# Substitutions in a minibinder against a bacterial UPF0033 protein

The target is a bacterial UPF0033 domain-containing protein.

Target sequence: MDEEIKSKIDLRGVICPMNFVKTKLALEELAQGERLEVILDEGDPMLNVPRSLTAEGHRIVRVEPFDETSEQFRVVVEKG

Starting binder: SRRAYLEEMIEIFEKAERREDLAESLIRQLLIGGPPEMRRIIKENSGKSIMTIIKILKNFTIRELKALN

Every structure and binding effect here is computed rather than measured.

## 1. I12M and I32Q

Q: Is the I12M/I32Q variant a weaker or stronger partner for the target than the starting binder?

A: Weaker, by prediction. Originally, binder Ile12 in helix 1 rests against target Met18 and Val21, and Ile32 in helix 2 meets target Asn48. The variant cannot be placed reliably on the target. More flexible side chains may fit less snugly, but neither substitution is tested alone. The starting binder remains the template, the best design so far.

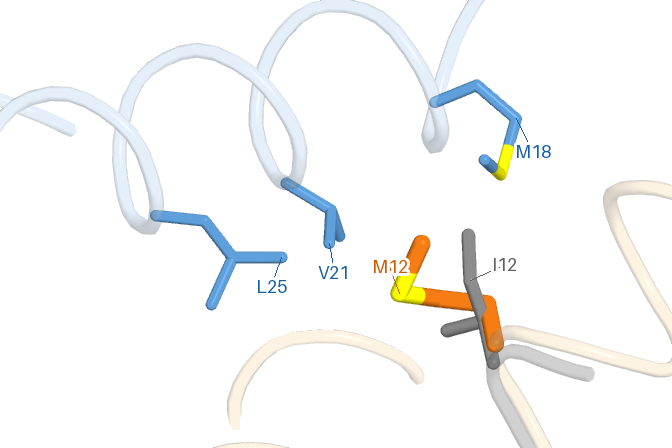
I12M is shown near target Met18, Val21 and Leu25, with the old side chain gray, the new one orange and target residues blue. Only one of the repeated predictions is pictured each time, with dashes for its possible hydrogen bonds; some don't hold up in repeat predictions, and the text doesn't count them.

## 2. Q29T

Q: Would you keep the Q29T variant or drop it?

A: Keep it; predicted binding improves. In helix 2, threonine preserves glutamine's packing against target Phe20 and its hydrogen bond to Ser52, while giving up Pro17. Binder Tyr5 now meets target Pro17 and hydrogen-bonds to the Cys16 backbone, and binder Ile32 reaches target Ser52. The shorter side chain may let its neighbors settle closer. This becomes the template.

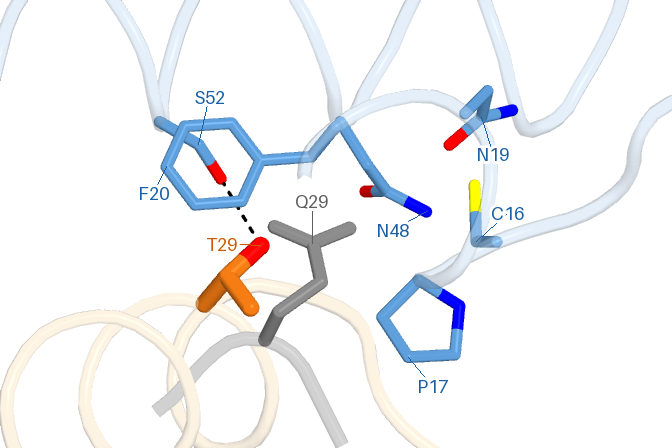
Q29T is shown with target residues including Pro17, Phe20 and Ser52.

## 3. L30F

Q: Does L30F reduce how well the binder holds onto the target?

A: Yes, the predicted hold is greatly reduced. Binder Leu30 in helix 2 lies against target Pro17, and with phenylalanine no dependable binding arrangement emerges. The larger ring may not fit among this template's side chains.

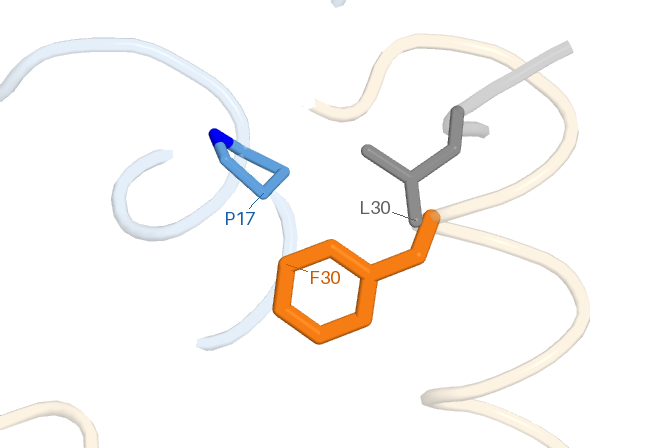
L30F is shown beside target Pro17.

## 4. M9W

Q: How should the M9W variant be ranked against the template in binding the target?

A: Far below it, by prediction. Binder Met9 in helix 1 covers target Pro17 and Met18, whereas the variant's placement is uncertain. A rigid indole may be harder to accommodate than flexible methionine in these surroundings.

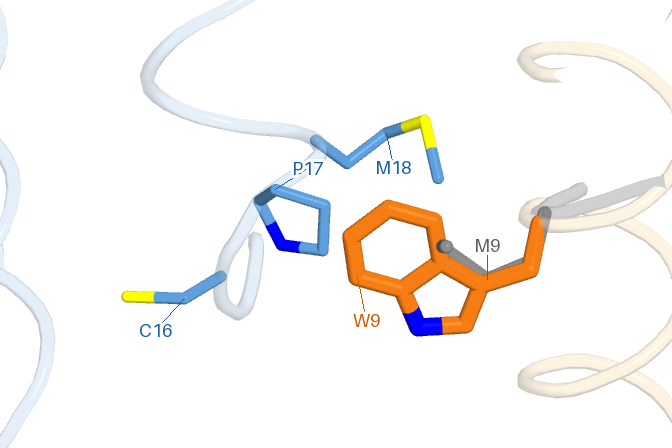
M9W is overlaid on the template's pose, near target Cys16, Pro17 and Met18.

## 5. M9F and L22W

Q: Is the M9F/L22W variant a weaker or stronger partner for the target?

A: Much weaker, the prediction suggests. Aromatic rings replace binder Met9, beside target Pro17 and Met18, and binder Leu22, which leans from helix 2 against target Lys24. No trustworthy complex results. Crowding at either site is plausible.

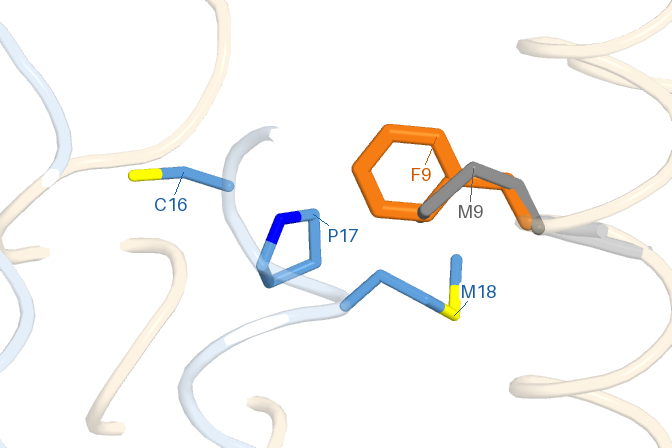
M9F is overlaid on the template's pose, near target Cys16, Pro17 and Met18.

## 6. G33S

Q: Would you keep the G33S variant or drop it?

A: Drop it; predicted binding suffers. Binder Gly33 in helix 2 only grazes target Asn48, while serine packs against both Asn48 and Cys16. Binder Thr29 gains target Pro17 but loses its hydrogen bond to Ser52, and binder Tyr5 loses target Pro17 and its bond to the Cys16 backbone. Here, the added packing seems not to repay those losses.

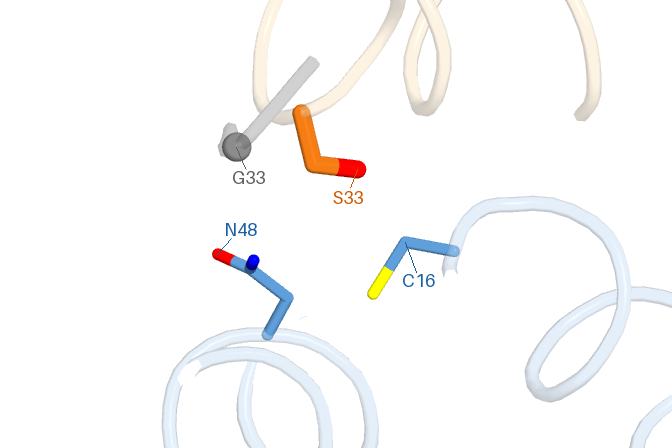
G33S is shown with target Cys16 and Asn48.

## 7. Y5L, M9W, T29G and L30I

Q: Does combining Y5L, M9W, T29G and L30I loosen the binder's hold?

A: Yes, the modelled hold is reduced. Binder Trp9 and Ile30 keep their predecessors' partners. In helix 1, however, Leu5 merely brushes target Ile15, losing tyrosine's packing and its hydrogen bond to the target backbone. Binder Gly29 gives up target Phe20 and Ser52. These losses may explain the decline, and glycine may also destabilize the helix.

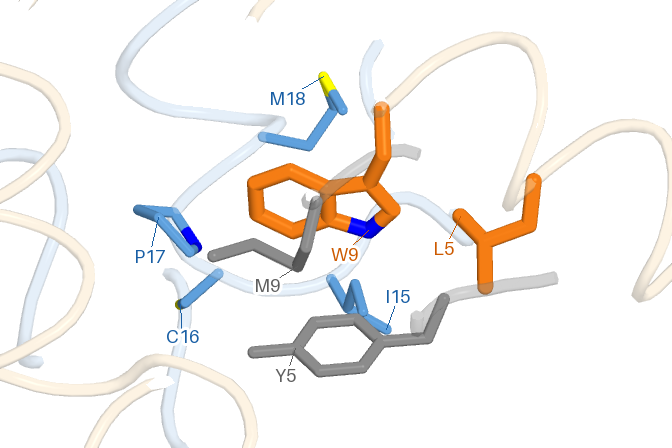
M9W and Y5L are shown with target Ile15, Cys16, Pro17 and Met18.

## 8. M9W, L26I, T29Q and L30F

Q: How should the M9W/L26I/T29Q/L30F variant be ranked against the template?

A: Far above it in predicted binding, making it the new template. Binder Trp9 covers target Pro17 and Met18, and binder Phe30 meets Pro17, as their predecessors do. The restored Gln29 adds target Pro17 while keeping Phe20 and Ser52. Ile26, in binder helix 2, leaves Pro17 and just grazes target Val21. Binder Tyr5 trades target Cys16 and Pro17 for Met18, and binder Ser25 loses a hydrogen bond to target Lys24.

M9W and L30F each fare badly alone, so context matters. Aromatic rings pack well against proline, and the change at position 26 may make room for them, although no variant isolates that effect.

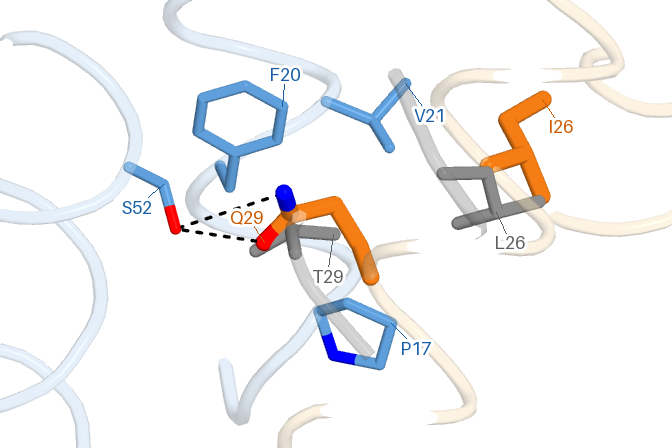
T29Q and L26I are shown with target Pro17, Phe20, Val21 and Ser52.

## 9. E8L and R19E

Q: Is the E8L/R19E variant a weaker or stronger partner for the target?

A: Much weaker, as computed. In the template, Glu8 in helix 1 forms a salt bridge with target Lys22, and loop residue Arg19 forms one with target Glu28. The variant has no reliable placement. Leucine cannot pair with a charge, and glutamate would face another acid, so either substitution could be responsible.

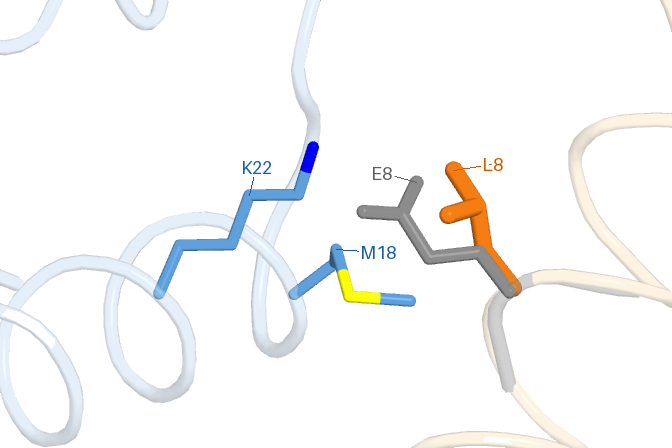
E8L is shown with target Met18 and Lys22.

## 10. G33S and P35S

Q: Would you keep the G33S/P35S variant or drop it?

A: Keep it; binding is expected to improve. Binder Ser33 turns glycine's glancing contact with target Cys16 into packing. In the following loop, Ser35 gives up proline's light touch on target Cys16 and Pro17. Since G33S alone is unfavorable in variant 6, any benefit from it may depend on the altered loop or the remodelled interface. Both serines join the template.

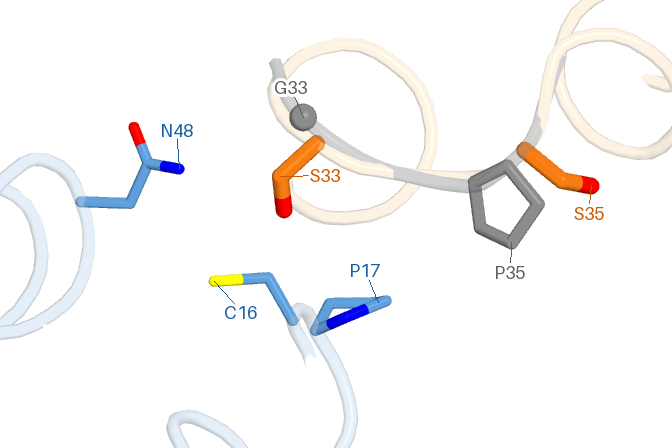
G33S and P35S are shown with target Cys16, Pro17 and Asn48.

## 11. E24R, I26L, Q29E and I32E

Q: Does combining E24R, I26L, Q29E and I32E reduce the binder's hold?

A: Yes, the predicted hold is reduced. All four lie in binder helix 2, where position 24 stays clear of the target. Leu26 packs more fully against target Val21, Glu29 retains glutamine's contacts, and Glu32 exchanges a faint touch on target Asn48 for a salt bridge with Arg51. Binder Glu8 loses its packing against target Lys22. The contacts do not readily explain the decline, though partly burying a charge at position 29 could be costly.

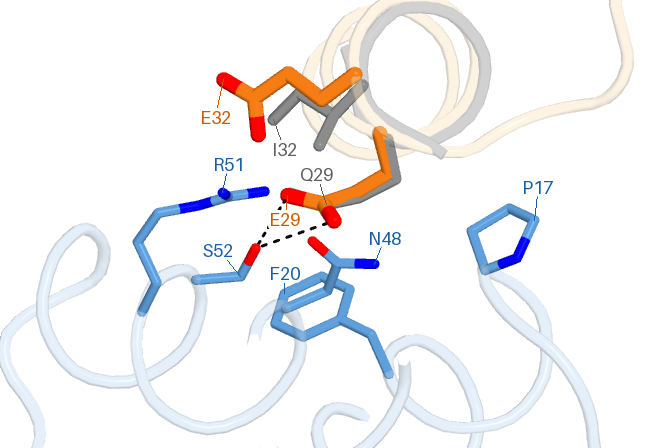
Q29E and I32E are shown with target Pro17, Phe20, Asn48, Arg51 and Ser52.

## 12. K15L

Q: How should the K15L variant be ranked against the template?

A: About level in predicted binding. Binder Lys15 in helix 1 has no lasting target contact, while leucine reaches target Leu25. This extra hydrophobic contact apparently adds little, and the template keeps lysine.

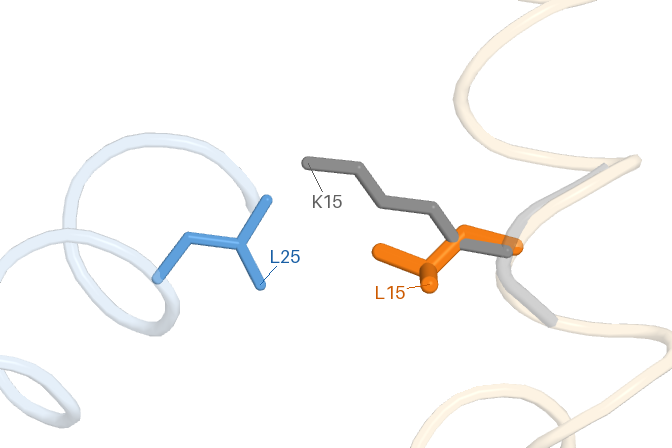
K15L is shown beside target Leu25.

## 13. W9M and S46K

Q: Is the W9M/S46K variant a weaker or stronger partner for the target?

A: Much weaker, by prediction. In this template Trp9 spans target Pro17, Met18 and Val21, whereas methionine reaches only Met18. Binder loop position 46 stays off the target with either residue, so losing the broad indole is the likelier cause.

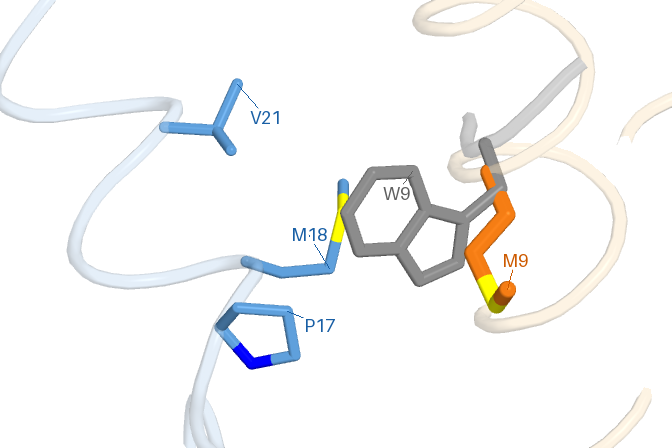
W9M is shown with target Pro17, Met18 and Val21.

## 14. S1G, W9M, S33G and N69D

Q: Would you keep the S1G/W9M/S33G/N69D variant or drop it?

A: Drop it; computed binding suffers greatly. Binder Met9 again retains only target Met18, and binder Gly33 just skims target Cys16 and Pro17. Binder Glu8 also loses packing against target Met18 and Lys22. Neither end of the binder engages the target before or after, which points toward thinner central packing as the cause.

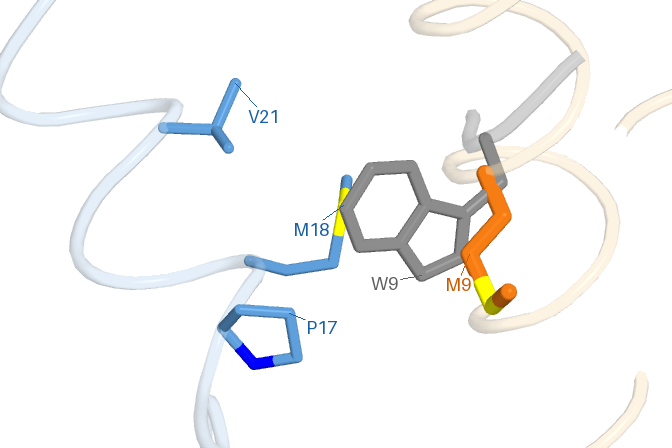
W9M is shown beside target Pro17, Met18 and Val21.

## 15. K55T

Q: Does K55T reduce how well the binder holds onto the target?

A: No, the predicted hold is essentially unaffected. Neither lysine nor threonine at this helix 4 position makes a persistent target contact, which fits the outcome. The template stays as it is.

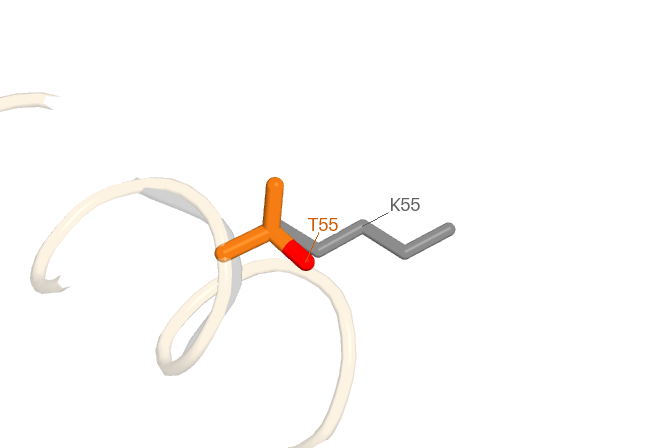
K55T is shown with no target residue near enough to draw.

## 16. F30I and S33G

Q: How should the F30I/S33G variant be ranked against the template?

A: Far below it in modelled binding. Binder Phe30 and Ser33 sit against target Pro17 and Cys16 respectively, and their smaller replacements hardly reach them. Binder Trp9 also loses target Val21, and binder Glu8 loses packing against target Met18 and Lys22. Side chains on helix 2 may therefore help seat helix 1.

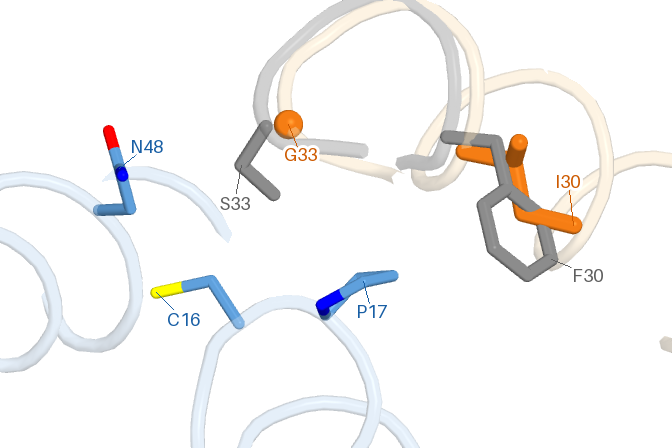
S33G and F30I are shown with target Cys16, Pro17 and Asn48.

## 17. R19I and S25N

Q: Is the R19I/S25N variant a weaker or stronger partner for the target?

A: It is expected to be much weaker. Binder Arg19 pairs with target Glu28, while Ser25 in helix 2 rests against target Lys24 and hydrogen-bonds to Glu56. The variant finds no convincing position on the target. Isoleucine cannot form the salt bridge, and asparagine may be too large for serine's place, but their effects cannot be separated.

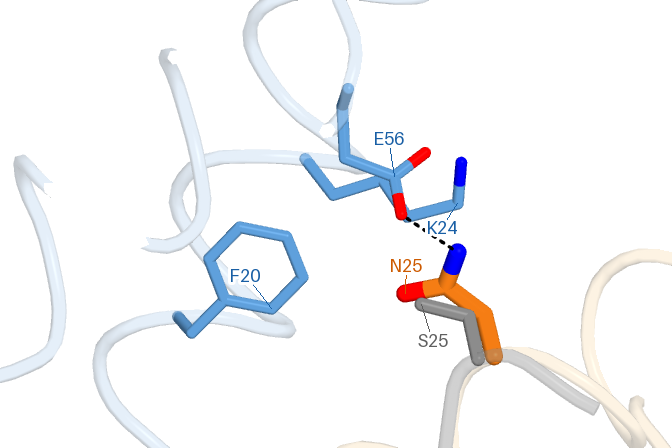
S25N is shown with target Phe20, Lys24 and Glu56.

## 18. W9M, S33G, S35P and P36E

Q: Would you keep the W9M/S33G/S35P/P36E variant or drop it?

A: Drop it; predicted binding falls sharply. Binder Met9 loses tryptophan's reach to target Pro17 and Val21, and binder Gly33 only brushes target Cys16 and Pro17. Binder positions 35, in the loop, and 36, in helix 3, have no stable target contact before or after. Lost packing is again the probable cause.

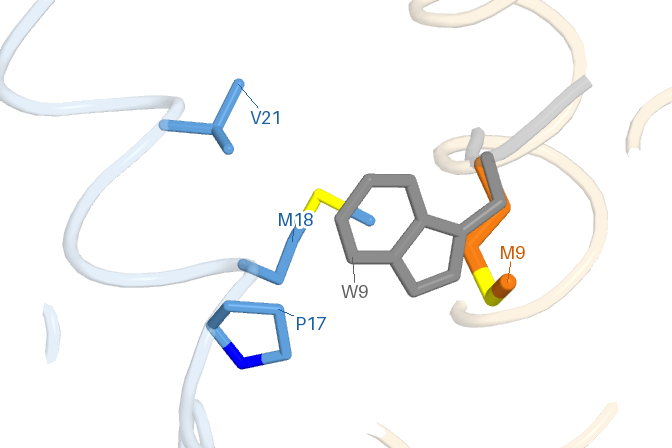
W9M is shown near target Pro17, Met18 and Val21.

## The final design and what the target favors

The best design is variant 10, predicted to bind far better than the starting binder. It carries M9W, L26I, L30F, G33S and P35S.

Final binder: SRRAYLEEWIEIFEKAERREDLAESIIRQFLISGSPEMRRIIKENSGKSIMTIIKILKNFTIRELKALN

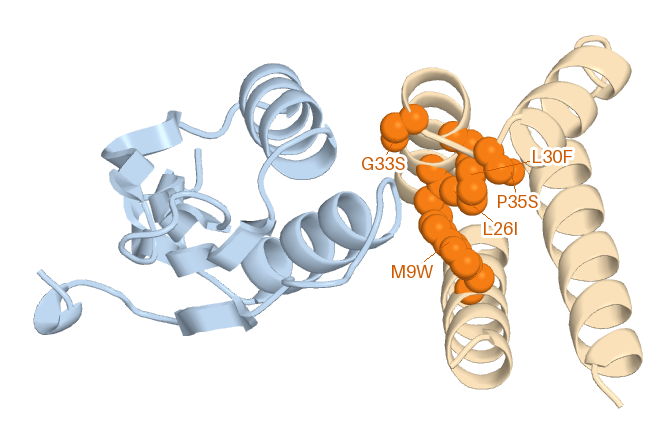
The final complex is shown with the target pale blue, the binder pale orange and the side chains that differ from the start as orange spheres.

The predictions favor broad hydrophobic cover over target Pro17, Met18 and Val21. Aromatic Trp9 and Phe30 on the binder supply it, flanked by Tyr5 and Ile12. The two rings are favored when introduced together with Ile26 and Gln29, and disfavored when added singly. Binder position 29 suits a neutral hydrogen-bonding partner for target Ser52 that also packs against Phe20. Small, polar Ser33 on the binder, facing target Cys16, is favored alongside Ser35 in the aromatic design.

Around this center, the predictions favor complementary polar groups: acidic binder Glu8 opposite target Lys22, basic binder Arg19 opposite target Glu28, and binder Ser25 and Arg28 opposite target Glu56, although Arg28 is never varied. They argue against shrinking the established aromatic side chains, adding bulk without adjusting its neighbors, and removing or reversing paired charges. An extra contact, such as one to target Leu25 or Arg51, does not guarantee better predicted binding.